User: The surface this minibinder covers on dihydroneopterin aldolase from Methanosarcinales is a patch of helices, short strands and loops.

The target sequence is: MKHRIISSGEQAVFEAGIKLGALYHQFTGAPISPTSVDSMEKAIEESIALQPYVINITVKIDRDIINARLNKFGYCEIEGRMLDITLITRVGCSTATVRLSYDSKLEYPLMKILQIEEN

The starting binder is: GRERARDLAIRIVAAFRARFLRPGGNPGIGIEEISDEDGREVMAELSRELSPADFRAALNFMREVVAEGHGTPRLRRRFRRIIAVVEAYLRANQ

In silico complex, binder last:
Amino acid sequence: MKHRIISSGEQAVFEAGIKLGALYHQFTGAPISPTSVDSMEKAIEESIALQPYVINITVKIDRDIINARLNKFGYCEIEGRMLDITLITRVGCSTATVRLSYDSKLEYPLMKILQIEEN
Amino acid sequence: GRERARDLAIRIVAAFRARFLRPGGNPGIGIEEISDEDGREVMAELSRELSPADFRAALNFMREVVAEGHGTPRLRRRFRRIIAVVEAYLRANQ
Repeated sequence: MKHRIISSGEQAVFEAGIKLGALYHQFTGAPISPTSVDSMEKAIEESIALQPYVINITVKIDRDIINARLNKFGYCEIEGRMLDITLITRVGCSTATVRLSYDSKLEYPLMKILQIEEN
Repeated sequence: GRERARDLAIRIVAAFRARFLRPGGNPGIGIEEISDEDGREVMAELSRELSPADFRAALNFMREVVAEGHGTPRLRRRFRRIIAVVEAYLRANQ
């Protein structure tokens, strides 16, 4: 097998994966309440949107799970199963779309590549 | 009220966590490892929108959670670190 040049599409996917992983690590365990979900989603979106190569990010945190898990202080801790995040990155002419969402069959918050587009 | 103090604490925690995701941040460390310099930067940003009274309300909430032993040990460690940073800010600006 020849040693080959890494494509801009491969780099775009790698950047998306690293950013999703960092987000997951930083925000799992954070306290959240039903009245703070909107602001939390925006805080995460805004911080990731400042990173290089990011075109767009959408964060949704499952309100039903939050409401089911509240403690006596009125909050719960963010878990991976609550997260549904779509991240779009671009390197050169290549755009990658990746998603973190809970896979119920695997019982796992799975990060998947949805598509790579060449422009 | 209590819900407001809770939500202020949640907002403060989010700002500290987001600091490590920004350009120049270290995504490999947690809140409990935040430097004094980074903590001051987060507080400077928060103070544009939150008053000293807001910070005190959030402190009271976090102190209560820690004092009652609620949440995971990791959450309580992070609350204690944030409490220390907010207290230092209030002392320096009062």

How do they fit together?

Advisor: The binder's first helix lies along the target's stretch from A22 to M40, while its third and fourth helices meet the target's K72 to E77. All structures and outcomes here are computed, not measured, so real binding may differ. Each mutant is compared with the current lead, initially the starting binder.

User: Binder R6 hydrogen-bonds to the target's T35 and G74 backbone and rests against S33, while A18 grazes target F27 and S47. Would R6H with A18G be predicted to lose grip?

Advisor: Yes, its predicted grip loosens sharply. The model cannot place it reliably. Histidine may lack arginine's reach and glycine may destabilize the helix, but their effects cannot be separated.

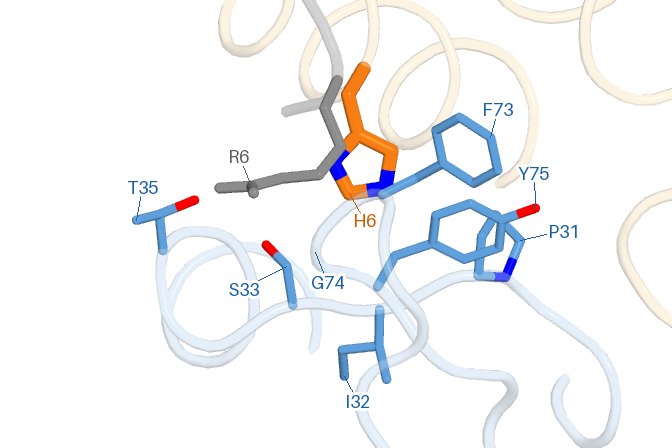
R6H near target S33, T35 and G74, with the old side chain gray, the new one orange and target residues blue. Throughout, dashed lines are the polar contacts of just the one model drawn; the text goes by what most predictions agree on, which may be fewer bonds.

User: Binder I10 nestles among the target's P31, I32, S33 and S36. Is the I10V mutant a stronger predicted binder?

Advisor: No, it is predicted to be weaker. Valine loses S33, suggesting that it underfills the site.

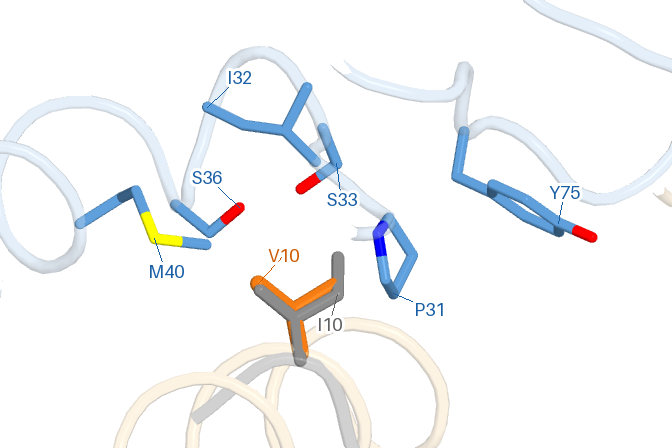
I10V among target P31, I32, S33 and S36.

User: Binder F61, in the third helix, lies against the target's F73 and Y75. Does F61L strengthen modelled binding?

Advisor: No, modelled binding weakens. Leucine keeps only F73, and binder V65 and E68 also lose packing there. The target's aromatic pair probably favors a broad ring.

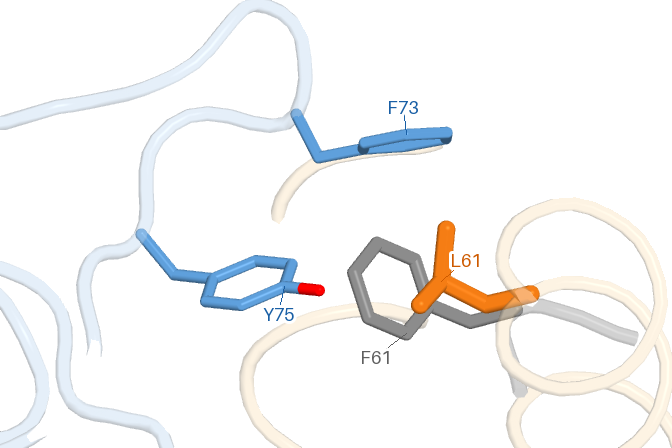
F61L beside target F73 and Y75.

User: Binder R6 bonds to target T35 and G74, and F79 touches target P31. Is predicted binding lower or higher after R6K with F79K?

Advisor: Lower, the model predicts. K6 keeps the G74 bond but loses T35, K79 leaves P31, and binder T72 loses its bonds to target E77. Either mutation could be responsible.

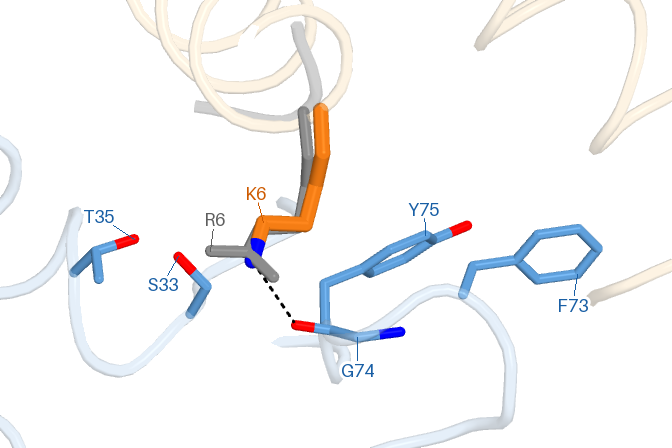
R6K near target S33, T35 and G74.

User: Say we combine I10F, next to target P31, with L21N, whose leucine sits among target A22, L23, Q26, F27 and I48. Predicted gain, loss or no real change?

Advisor: A large predicted loss, with no trustworthy docked arrangement. Phenylalanine may crowd its site, and polar asparagine may suit a greasy pocket poorly, though neither is isolated here.

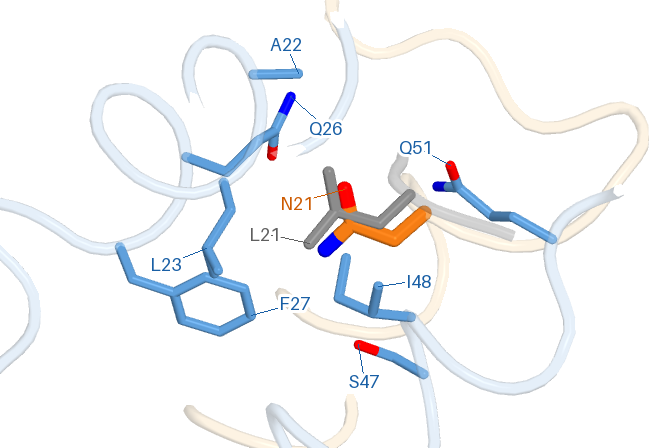
L21N among target A22, L23, Q26, F27 and I48.

User: Binder D7 hydrogen-bonds to the target's S33 and T35. Would D7Y be expected to lose grip?

Advisor: Yes, its expected grip is far looser. Tyrosine trades those bonds for packing on target S36 and S39, and binder R6 loses S33 and T35 too. Aspartate probably both accepts bonds from these hydroxyls and positions R6.

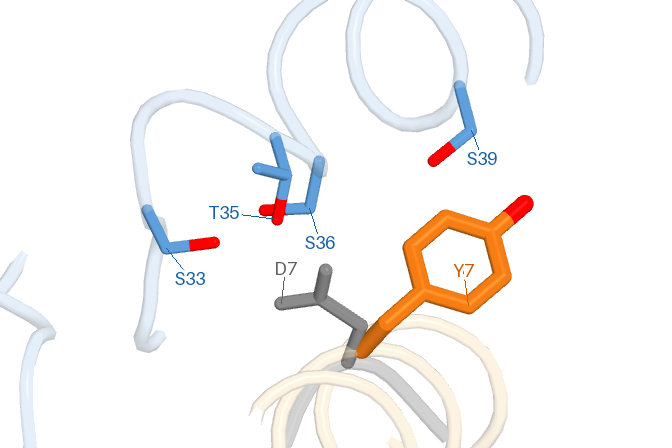
D7Y near target S33, T35, S36 and S39.

User: Binder L75, in the fourth helix, touches target P31, Y75 and E77. Is the L75I mutant predicted to be stronger?

Advisor: No, it is predicted to be about equivalent, so the lead stays. Isoleucine loses P31 but keeps Y75 and E77, which apparently suffices.

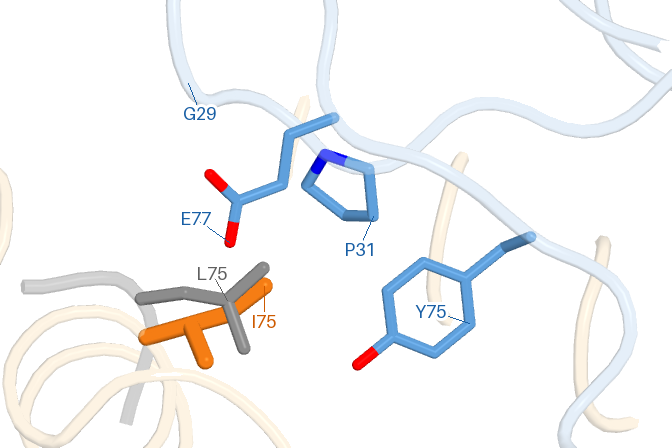
L75I beside target P31, Y75 and E77.

User: In the binder's loops, R22 leans on target L50 and G71 brushes target Y75 and E77. Does R22S with G71Y strengthen predicted binding?

Advisor: No, predicted binding weakens. Serine leaves L50, tyrosine finds no lasting partner, and binder T72 loses its backbone bond to E77. Lost packing or a distorted loop could explain it.

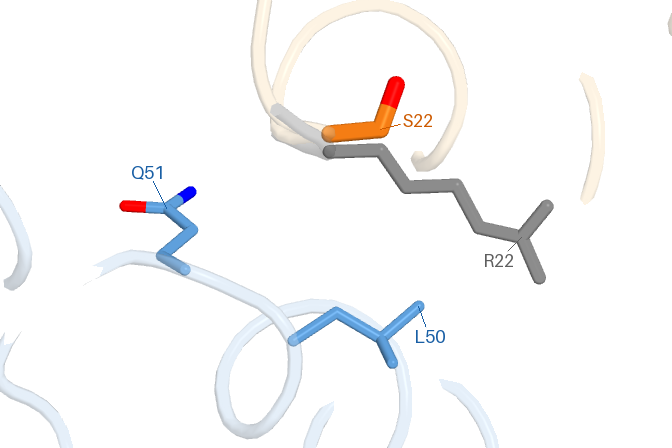
R22S near target L50 and Q51.

User: Is modelled binding lower or higher after R22E with F61L, changing the residues against target L50 and against target F73 and Y75?

Advisor: Much lower in the model. E22 leaves L50 and L61 leaves Y75. Since F61L alone costs less, R22E probably adds harm, perhaps through lost packing or reversed charge.

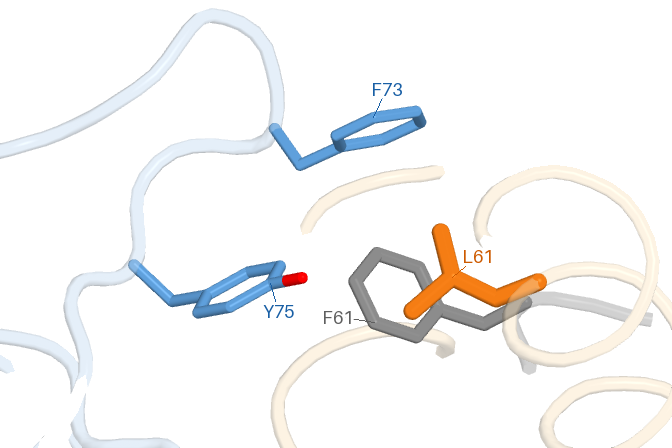
F61L beside target F73 and Y75.

User: Say we introduce G1S and R17K. Binder G1 has no stable contact, while R17 bonds to the target's Q26 and T28 backbone and touches F27 and A30. What is predicted?

Advisor: A predicted gain, making this mutant the current lead. K17 loses the T28 bond, keeps the rest and adds packing on Q26, while S1 stays free. Lysine may fit better, but neither mutation can be credited alone.

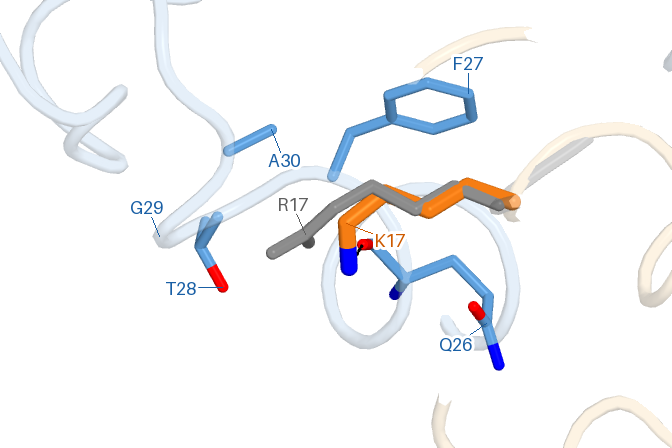
R17K near target Q26, F27, T28 and A30.

User: Would D7R, replacing the aspartate bonded to target S33 and T35, be predicted to lose grip?

Advisor: Yes, its predicted grip loosens. Arginine merely rests on T35, and binder R6 again loses S33 and T35. As with tyrosine, the small acceptor seems to be missed.

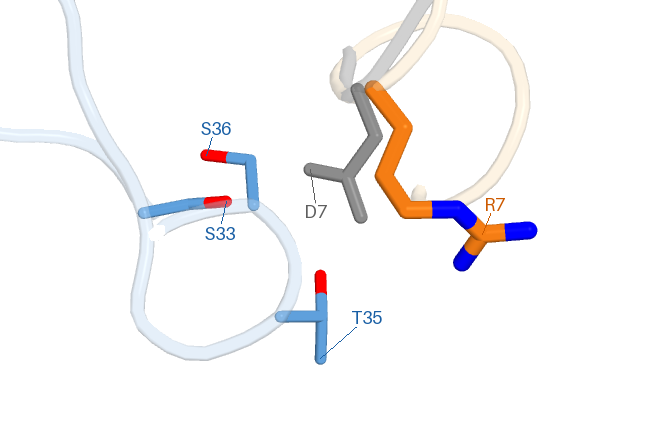
D7R near target S33, T35 and S36.

User: Binder N26, in a loop, only skims the target's Q26. Is the N26L mutant a stronger predicted binder?

Advisor: No, it is predicted to be weaker. Leucine makes no lasting contact, binder R22 loses target L50, and binder P27 loses its backbone bond to Q26. Asparagine may help shape this loop.

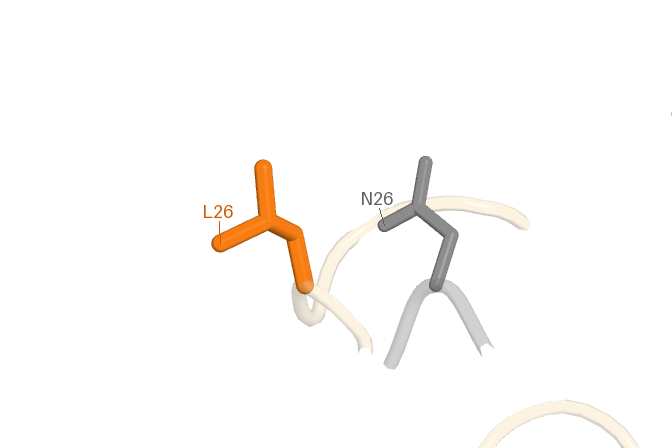
N26L, with the old binder laid onto the new pose and no target residue close enough to draw.

User: Binder F20, in the first helix, rests on target Q26. Does F20D strengthen computed binding?

Advisor: No, computed binding weakens. Aspartate hardly reaches Q26, and binder P27 and I29 lose their backbone bonds to it. The ring may support that arrangement.

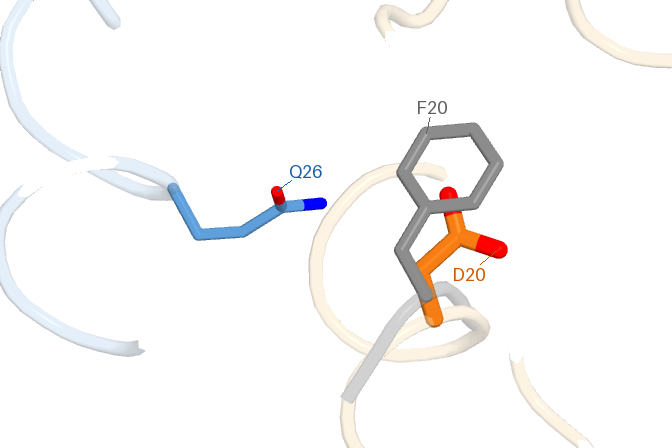
F20D beside target Q26.

User: Is predicted binding lower or higher after F20W, at that same contact with Q26?

Advisor: Lower, by prediction. Tryptophan still touches Q26, and binder L21 and P27 even gain packing, so the contacts don't explain the drop.

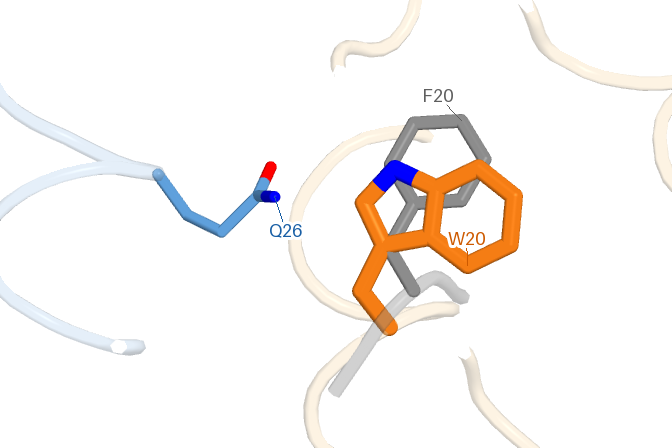
F20W beside target Q26.

User: Say we make E68R and F79A. Binder E68 forms a salt bridge with target K72 and touches F73, while F79 meets target P31. Gain, loss or no real change in the model?

Advisor: A modelled loss. R68 puts a positive charge beside K72, A79 and binder L75 both lose P31, and binder T72 loses its bonds to target E77. Repulsion and lost packing are both plausible causes.

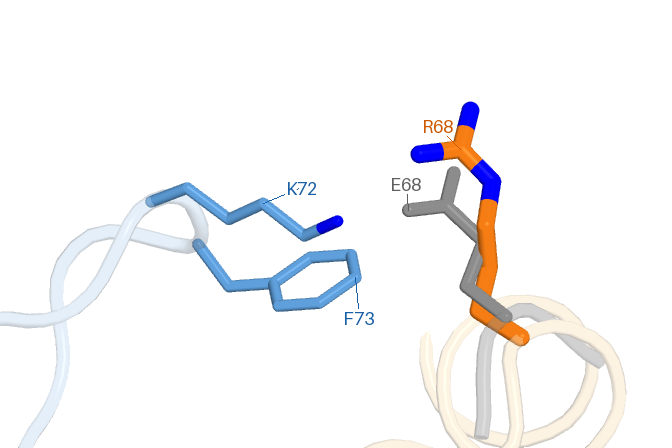
E68R beside target K72 and F73.

User: In the current lead, loop residue H70 hydrogen-bonds to target N71 and touches F73. Would H70D be expected to lose grip?

Advisor: No, its expected grip tightens, and this mutant becomes the current lead. Aspartate keeps both partners and adds a hydrogen bond to target Y75, which binder V65 now also touches. That bond, and perhaps negative charge near target K72, may explain the gain.

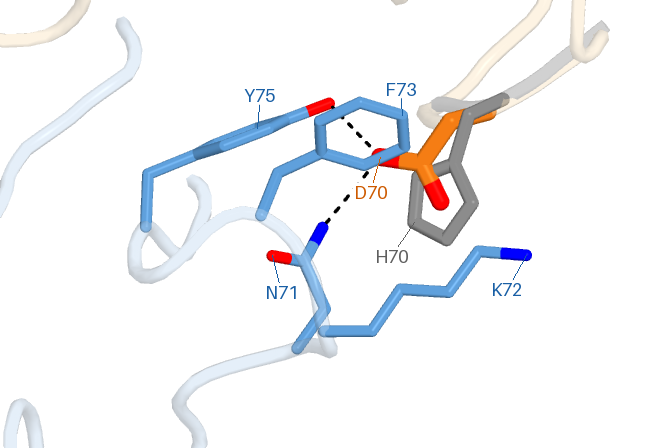
H70D near target N71, K72, F73 and Y75.

User: Binder I10 still sits among target P31, I32, S33 and S36. Is the I10L mutant predicted to be stronger?

Advisor: No, it is predicted to be far weaker. Leucine touches the same residues, so the contacts offer no explanation. Given the valine result too, isoleucine's exact shape probably matters.

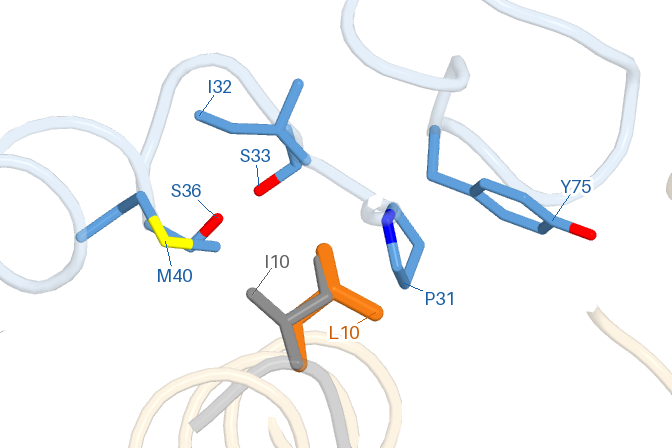
I10L among target P31, I32, S33 and S36.

User: Binder loop residue G30 has no regular partner on the target. Does G30E strengthen predicted binding?

Advisor: No, predicted binding stays about the same, and the lead is unchanged. Glutamate bonds to target H25, but an exposed bond may gain little over bonding to water.

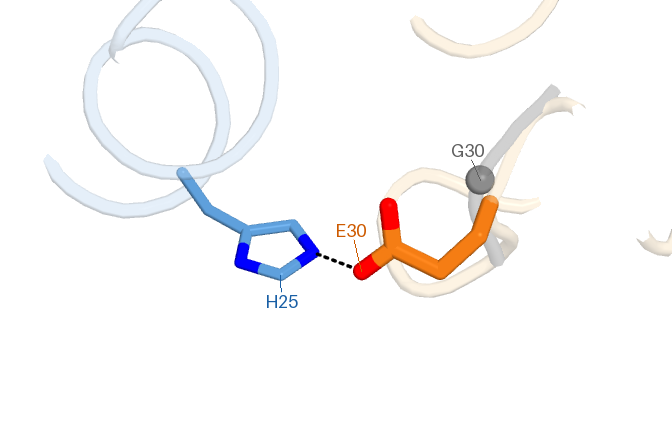
G30E beside target H25.

User: Binder T72 touches target E77 and bonds to it through both backbone and side chain. Is modelled binding lower or higher after T72S?

Advisor: Neither; it is essentially the same in the model, so the lead stays. Serine keeps the bonds without the packing, suggesting that threonine's methyl group adds little.

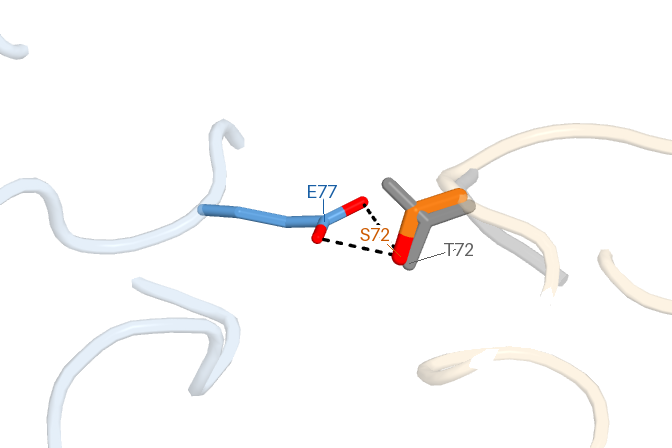
T72S beside target E77.

User: Which design is best overall?

Advisor: The one carrying G1S, R17K and H70D, which has a confidently modelled interface and is predicted to bind better than the start.

Its sequence is: SRERARDLAIRIVAAFKARFLRPGGNPGIGIEEISDEDGREVMAELSRELSPADFRAALNFMREVVAEGDGTPRLRRRFRRIIAVVEAYLRANQ

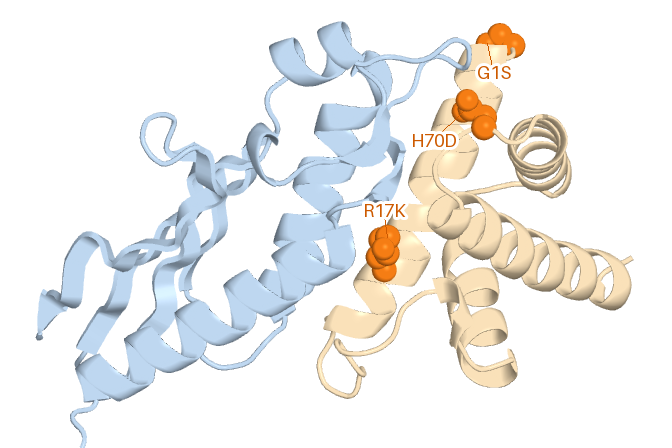
The final complex, with the target pale blue, the binder pale orange and side chains that differ from the start as orange spheres.

User: What does this target want from a binder?

Advisor: Along the binder's first helix, the predictions favor isoleucine at 10 beside target P31, aspartate at 7 for target S33 and T35, and phenylalanine at 20 against target Q26. With evidence only from paired mutations, they also favor arginine at 6, lysine at 17, leucine in the hydrophobic pocket at 21 and arginine at 22.

Around the target's K72 to E77, they favor phenylalanine at binder position 61 and aspartate at 70, and less certainly glutamate at 68 and phenylalanine at 79. Serine at 72 and isoleucine at 75 are tolerated, as is glutamate at 30 across the interface.

They argue against reshaping binder position 10, even conservatively, putting bulky residues at 7, changing the ring at 20 or replacing the loop's N26 with leucine. Positive charge facing target K72 is probably best avoided too.